# Mutations at the interface of a minibinder with ThiS

The site on thiamine biosynthesis protein ThiS, from Pseudomonadota, posed a mixed chemical problem. Aromatic and aliphatic side chains lay beside acidic groups and polar loops, so a binder had to cover nonpolar surface while leaving polar atoms with water or another partner. All structures and binding effects described here were computed, not observed experimentally.

Target sequence: MPRIAFTTHLEALGPVDPTPYAARTVDELLKAVAADYPRITAYVLDDQRRVRKHIAIFVDDVMQPRETALATLLDDDSEVYVMQALSGG

Starting minibinder, 90 residues: MPRKKELSKEELEILLRILREYFPDPEPVAEAIKKLREKIQQYRDDPRKYAFYMRMLRLQVYILLMELKELPNVDEEDIEKVRKIYERLQ

The predicted pose of the binder on its target:
Amino acid sequence: MPRIAFTTHLEALGPVDPTPYAARTVDELLKAVAADYPRITAYVLDDQRRVRKHIAIFVDDVMQPRETALATLLDDDSEVYVMQALSGG
Amino acid sequence: MPRKKELSKEELEILLRILREYFPDPEPVAEAIKKLREKIQQYRDDPRKYAFYMRMLRLQVYILLMELKELPNVDEEDIEKVRKIYERLQ
Repeated sequence: MPRIAFTTHLEALGPVDPTPYAARTVDELLKAVAADYPRITAYVLDDQRRVRKHIAIFVDDVMQPRETALATLLDDDSEVYVMQALSGG
Repeated sequence: MPRKKELSKEELEILLRILREYFPDPEPVAEAIKKLREKIQQYRDDPRKYAFYMRMLRLQVYILLMELKELPNVDEEDIEKVRKIYERLQ
């Protein structure tokens, strides 16, 4: 199962230690996390389910483009990090 | 084999100054960097958690570097300071 972690200052919003969930894409992974952490969807995604500008998503240390991050395929060894971007405002 | 590539207090202060100088809402990232540094210190005897928090810290510094480079009118010395920290953290 892929593992996901959120930056440590977000521990009320999502797991801050690597946590496994069954998922084949980043989108499925976030949905699985949202069952445990219901506020995560509004924090990461806008109302059109697009990744917000202040969010950076890494898969296996590769920063994903915001527009395609949700569709990124995952395998059993994948490590996904949801981190804070600055976006310049 | 022990690796002591942790973020120093001097390097932390450089990152915090740069965040606060150039970004309008720096504190969520500043807090993330401080907490990651504390986690790394806490887990020095746990190789898996140590490597994990070192990786997250390095990626957080990478985000700062990339976004700093996109801003207008950034002092090139500040970009170089962040780049050197990022490269040293491996």

Each design was made from, and compared with, the best one so far, called the baseline.

## M56N

M56N, in binder helix 3, came out behind in the prediction and was dropped. Methionine had rested against target Thr7, whereas asparagine only grazed target Tyr81 and Met83, and binder Ala32 lost target His9. The shorter, polar side chain probably filled this space less well.

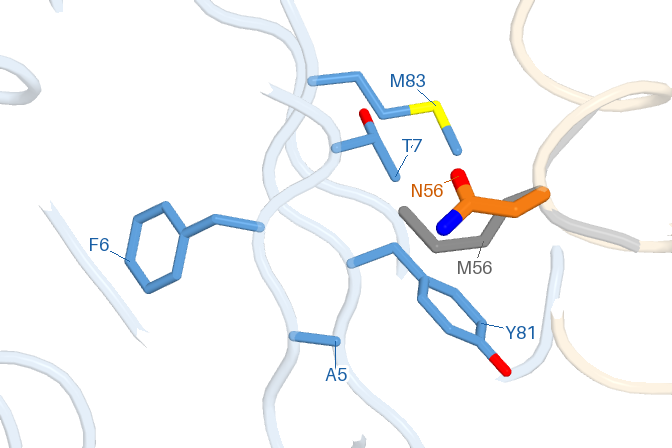
M56N near target Thr7, Tyr81 and Met83, with the old side chain gray, the new one orange and target residues blue. Throughout, dashed lines are the polar contacts of just the one model drawn; the description keeps to bonds found in a majority of the models.

## F23L/K35L

The double mutation F23L/K35L scored below the baseline and was set aside. Binder Leu23, in a loop, still met target Leu86, and Leu35, in helix 2, still met target Thr8, but binder Leu19 lost Leu86. Removing the ring may have loosened the nonpolar cluster there, although neither mutation was tested alone.

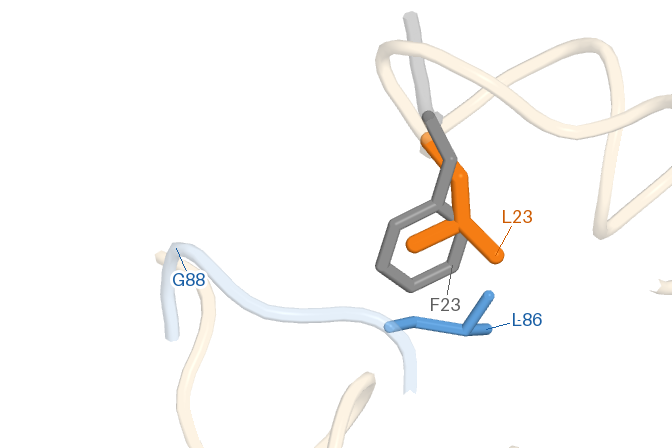
F23L with target Leu86 and Gly88.

## E67S

With E67S, in helix 3, the design came out ahead in the prediction and became the baseline. Glutamate had touched target Ala85 and Leu86 and hydrogen-bonded to the Leu86 backbone. Serine only lay against Leu86, and binder Ala32 lost target His9. Contacts alone did not explain the gain; removing a charge from beside nonpolar groups may have lowered the cost of shedding water.

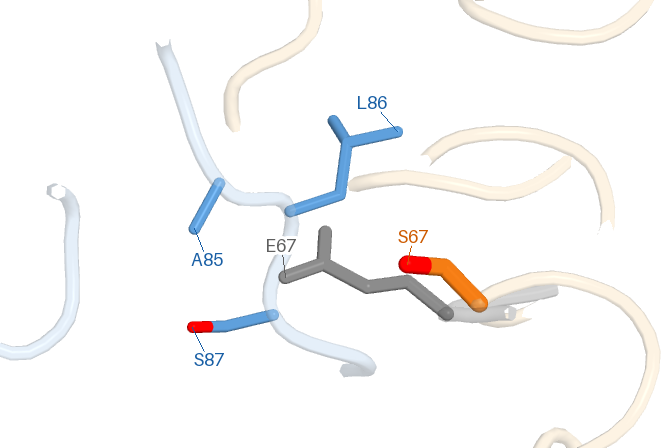
E67S with target Ala85, Leu86 and Ser87.

## L59M

L59M, in the middle of helix 3, scored below the baseline, so leucine stayed. Both side chains reached target Phe58, Asp61, Tyr81 and Met83, although binder Arg55 no longer leaned on Asp61. Branched leucine may have fitted this largely hydrophobic patch better than flexible methionine.

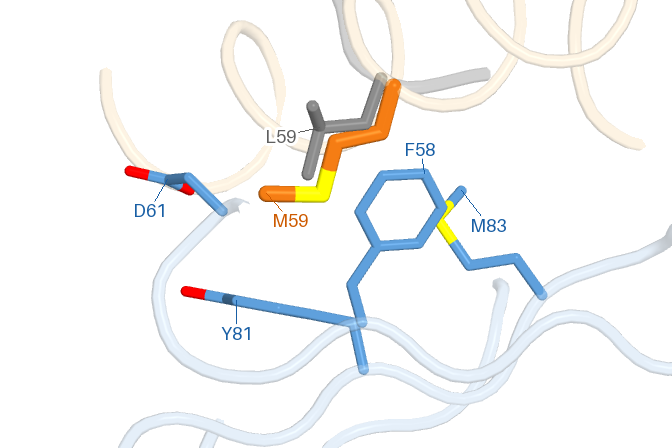
L59M with target Phe58, Asp61, Tyr81 and Met83.

## F23Y

The loop mutation F23Y came out behind in the prediction and was not kept. Tyrosine retained target Leu86 and added Ser87 and Gly88, while binder Pro24 lost target Gly88 and Gly89. The extra hydroxyl may have shifted the target's tail unfavorably.

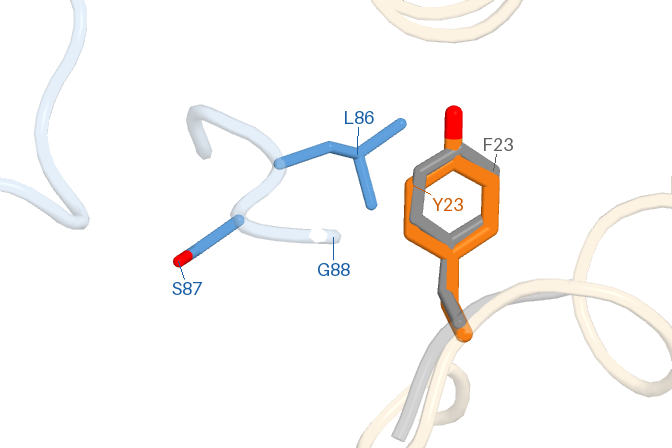
F23Y with target Leu86, Ser87 and Gly88.

## F52H

F52H, in helix 3, scored above the baseline and was carried forward with E67S. Phenylalanine had covered target Ala5, Pro18 and Tyr81. Histidine gave up Ala5, kept the others, and hydrogen-bonded to target Tyr81 and the Val16 backbone. A ring able to pair with polar atoms apparently suited this spot.

Among the accompanying shifts, binder Arg55 gained a salt bridge to target Asp61 and lost its hydrogen bond to Tyr81. Binder Leu36 gained target Thr8, while binder Leu59 lost target Met83.

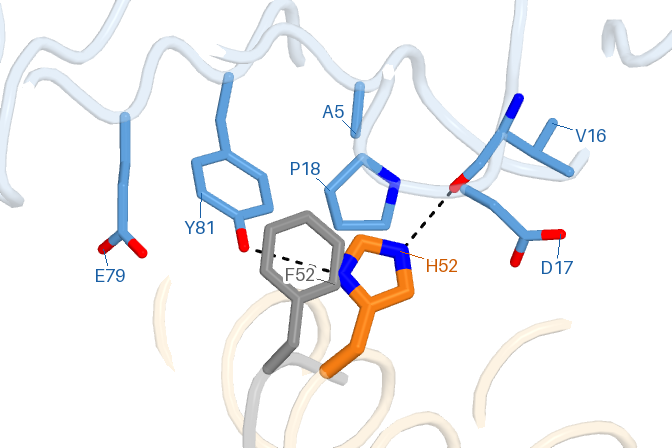
F52H with target Ala5, Val16, Pro18 and Tyr81.

## E31K

Reversing a charge in helix 2 with E31K left the prediction about level and the baseline unchanged. Lysine settled against target His9, which glutamate had only brushed, but the closer contact brought no evident benefit.

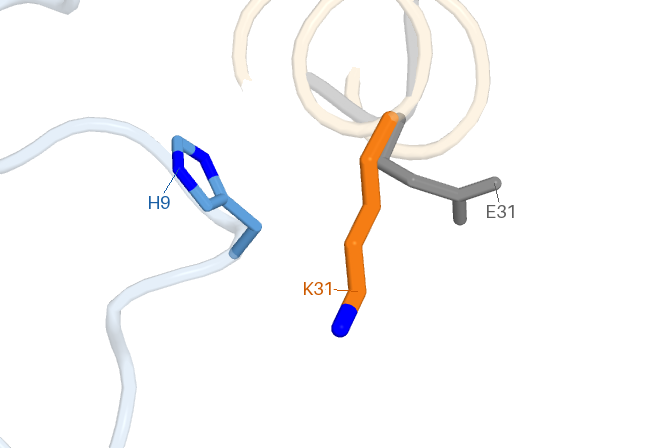
E31K with target His9.

## I79V

I79V, in helix 4, scored about even with the baseline and was not adopted. Neither side chain made lasting contact with the target, and the binder seemed to tolerate losing a methyl group there.

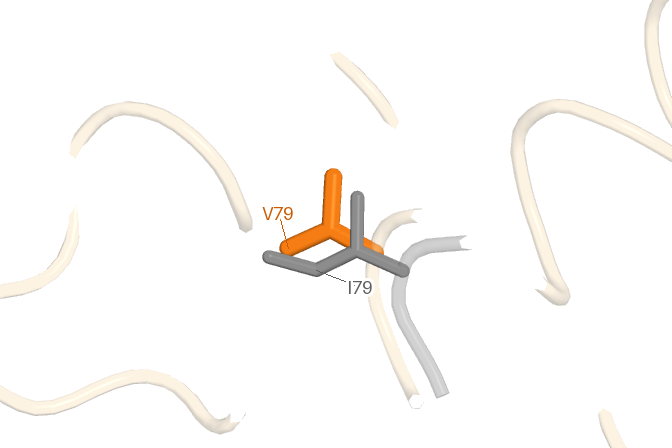
I79V, with no target residue near enough to be drawn.

## A32L

The A32L design roughly tied with the baseline, which was retained. Alanine, in helix 2, had skimmed target Thr7, Thr8 and His9, whereas leucine pressed against Thr7, His9 and Gln84. Binder Phe23, Tyr53 and Tyr62 also gained contacts, but binder Pro28 lost target Gln84 and binder Lys35 lost target Thr8. Gains and losses may have cancelled.

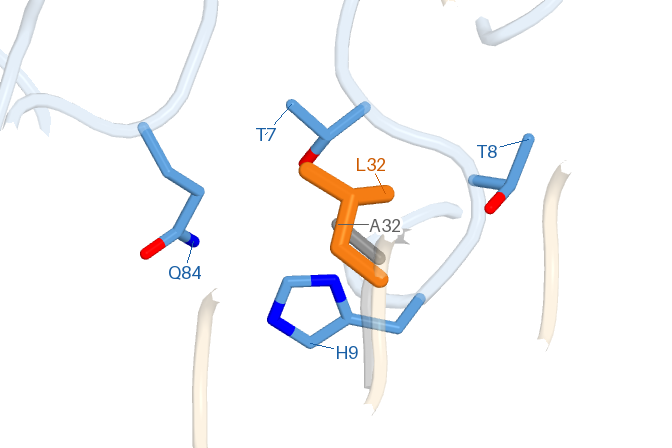
A32L with target Thr7, Thr8, His9 and Gln84.

## I14E/L36I

Together, I14E/L36I came out ahead in the prediction, and both mutations joined the baseline. Binder position 14, in helix 1, had no stable target contact before or after, and Ile36, in helix 2, met target Thr8 as leucine had. Binder Tyr62 gained target Met63, while binder Lys35 lost Thr8. These shifts offered no clear explanation, and the credit could not be assigned to either mutation.

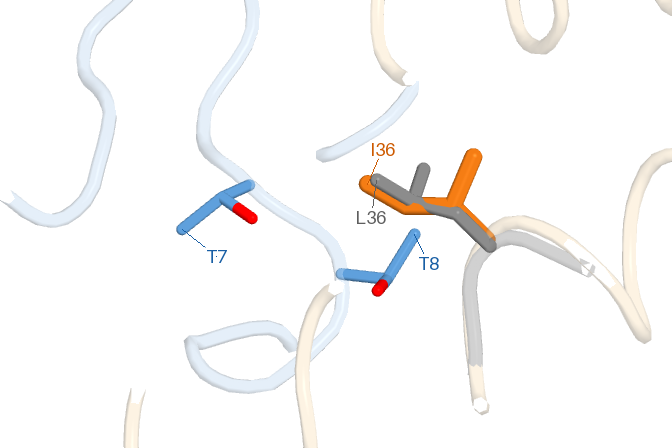
L36I with target Thr7 and Thr8.

## I36N/M56S

I36N/M56S scored below the baseline and was discarded. Binder Asn36 scarcely reached target Thr8, against which isoleucine had rested. Binder Met56 had spanned target Thr7, Tyr81 and Met83, but serine kept only Tyr81. Other contacts rearranged, with binder Ile63 trading target Ala56 for Leu86. As with M56N, lost nonpolar coverage was a plausible cause, though each mutation's share was unresolved.

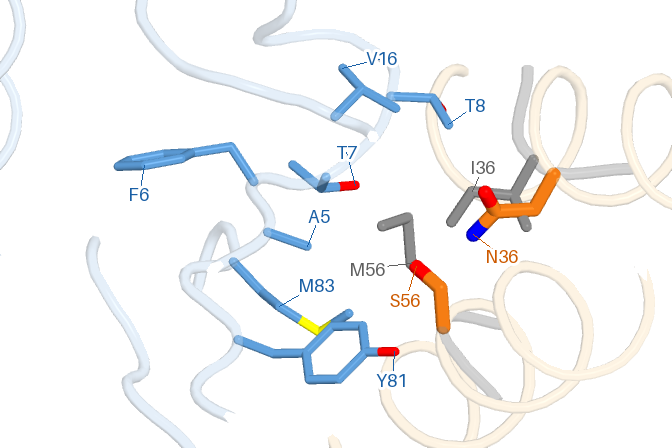
I36N/M56S with target Thr7, Thr8, Tyr81 and Met83.

## H52F

The reversion H52F came out far behind in the prediction, and histidine remained. Phenylalanine regained target Ala5 but forfeited the hydrogen bonds to target Val16 and Tyr81. Binder Ile36 and Tyr53 also lost target Thr8, and binder Ala32 lost target His9. Both directions of this exchange thus suggested that polar pairing mattered more here than added hydrophobic surface.

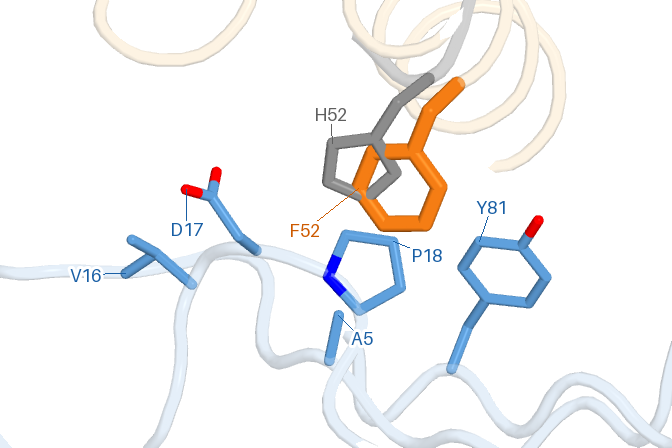
H52F with target Ala5, Val16, Pro18 and Tyr81.

## K35E

K35E, in helix 2, made little difference to the prediction and was not retained. Lysine had lain against target His9, whereas glutamate only grazed Thr8 and His9. Binder Pro28 and Ile36 lost target Gln84 and Thr8, respectively, suggesting that this side of the interface tolerated some loosening.

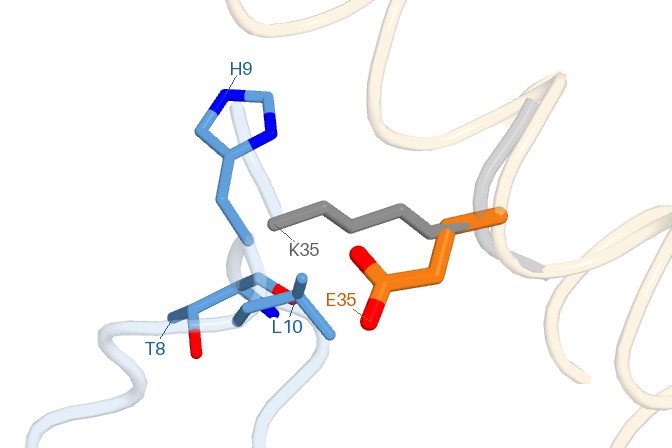
K35E with target Thr8, His9 and Leu10.

## L59V

Shortening a helix 3 side chain with L59V gave a design that scored far below the baseline and was dropped. Leucine had touched target Phe58, Asp61 and Tyr81; valine met Phe58 and Met83 instead, and binder Tyr62 lost target Met63. Valine also favors helices less. Taken with L59M, this suggested that both the reach and the shape of leucine mattered.

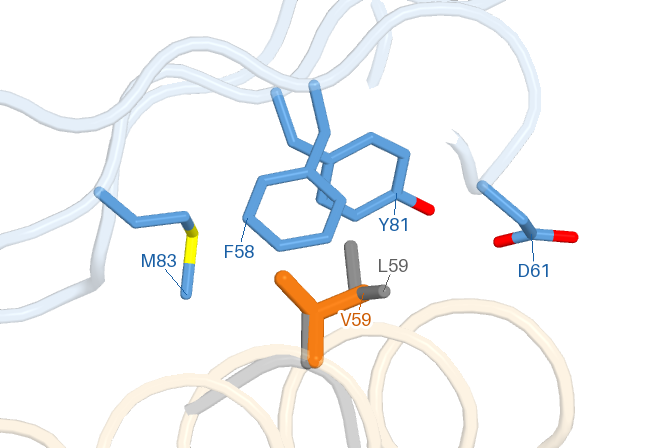
L59V with target Phe58, Asp61, Tyr81 and Met83.

## K49Q

K49Q, in helix 3, scored on a par with the baseline, so lysine stayed. Its salt bridge to target Asp17 became a hydrogen bond from glutamine, suggesting that a neutral donor could serve about as well as a charged one.

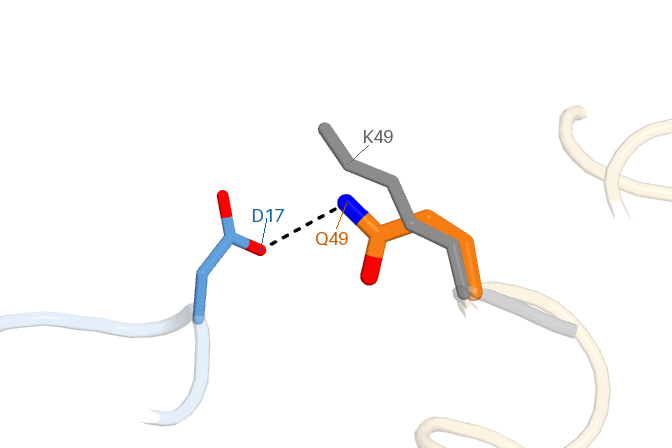
K49Q with target Asp17.

## S67V

The prediction placed S67V behind the baseline, and serine was kept. Both residues touched target Leu86, while binder Phe23 gained target Ser87 and binder Tyr62 lost target Met63. Since glutamate and valine both trailed serine, this helix 3 position seemed to prefer a small, uncharged, polar residue.

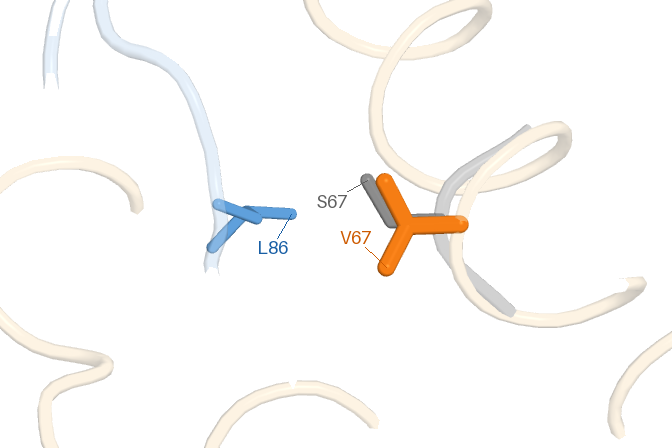
S67V with target Leu86.

## K35D

K35D came out about level, leaving the baseline in place. Aspartate contacted target Thr8, whereas lysine had contacted His9. Like K35E, this suggested that charge at this helix 2 position mattered little.

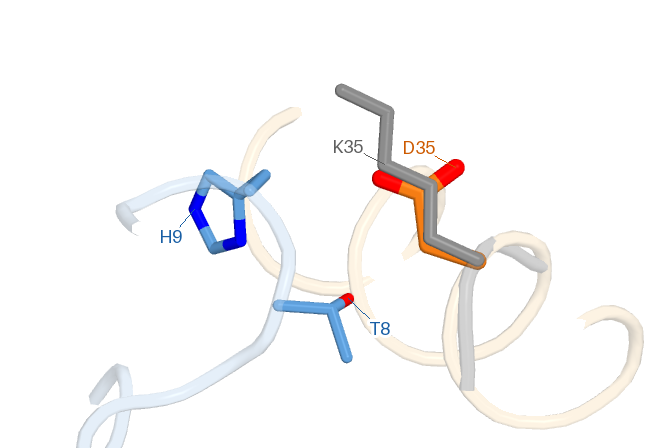
K35D with target Thr8 and His9.

## I14E/L36I/F52H/E67S

The best design overall carried I14E/L36I/F52H/E67S. It scored far above the starting minibinder, and its interface was predicted with confidence.

Final sequence: MPRKKELSKEELEELLRILREYFPDPEPVAEAIKKIREKIQQYRDDPRKYAHYMRMLRLQVYILLMSLKELPNVDEEDIEKVRKIYERLQ

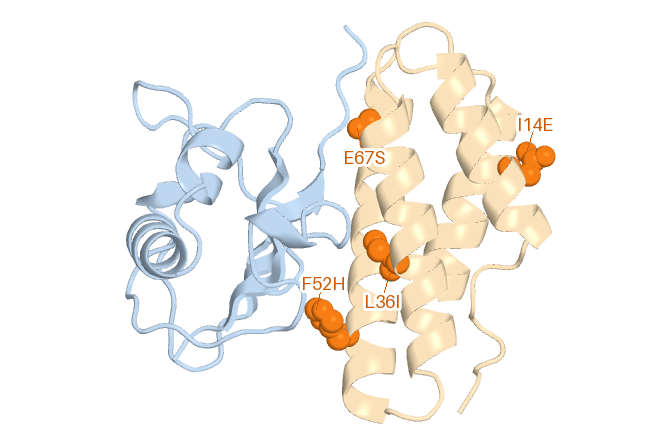
The final complex, with the target pale blue, the binder pale orange and side chains that differ from the start as orange spheres.

Binder helix 3 carried most of the modelled interface. Its Met56, Leu59, Tyr62 and Ile63 covered the target surface around Phe58, Tyr81 and Met83. Binder Lys49 and Tyr53 paired with target Asp17, binder Arg55 with target Asp61 and Glu79, and binder Gln60 with the target Gln84 backbone. Binder Leu19, Phe23, Val29, Leu64 and Ser67 surrounded target Leu86.

On the binder, the predictions most strongly favored a hydrogen-bonding histidine at 52 and leucine at 59. They also favored a long nonpolar side chain at 56, phenylalanine at 23 and serine at 67, with Glu14 and Ile36 supported only as a pair. Either hydrogen-bond donor tried served at 49, and positions 31, 32, 35 and 79 tolerated the single mutations made. The predictions argued against phenylalanine at 52, valine or methionine at 59, short polar residues at 56, tyrosine at 23, and glutamate or valine at 67.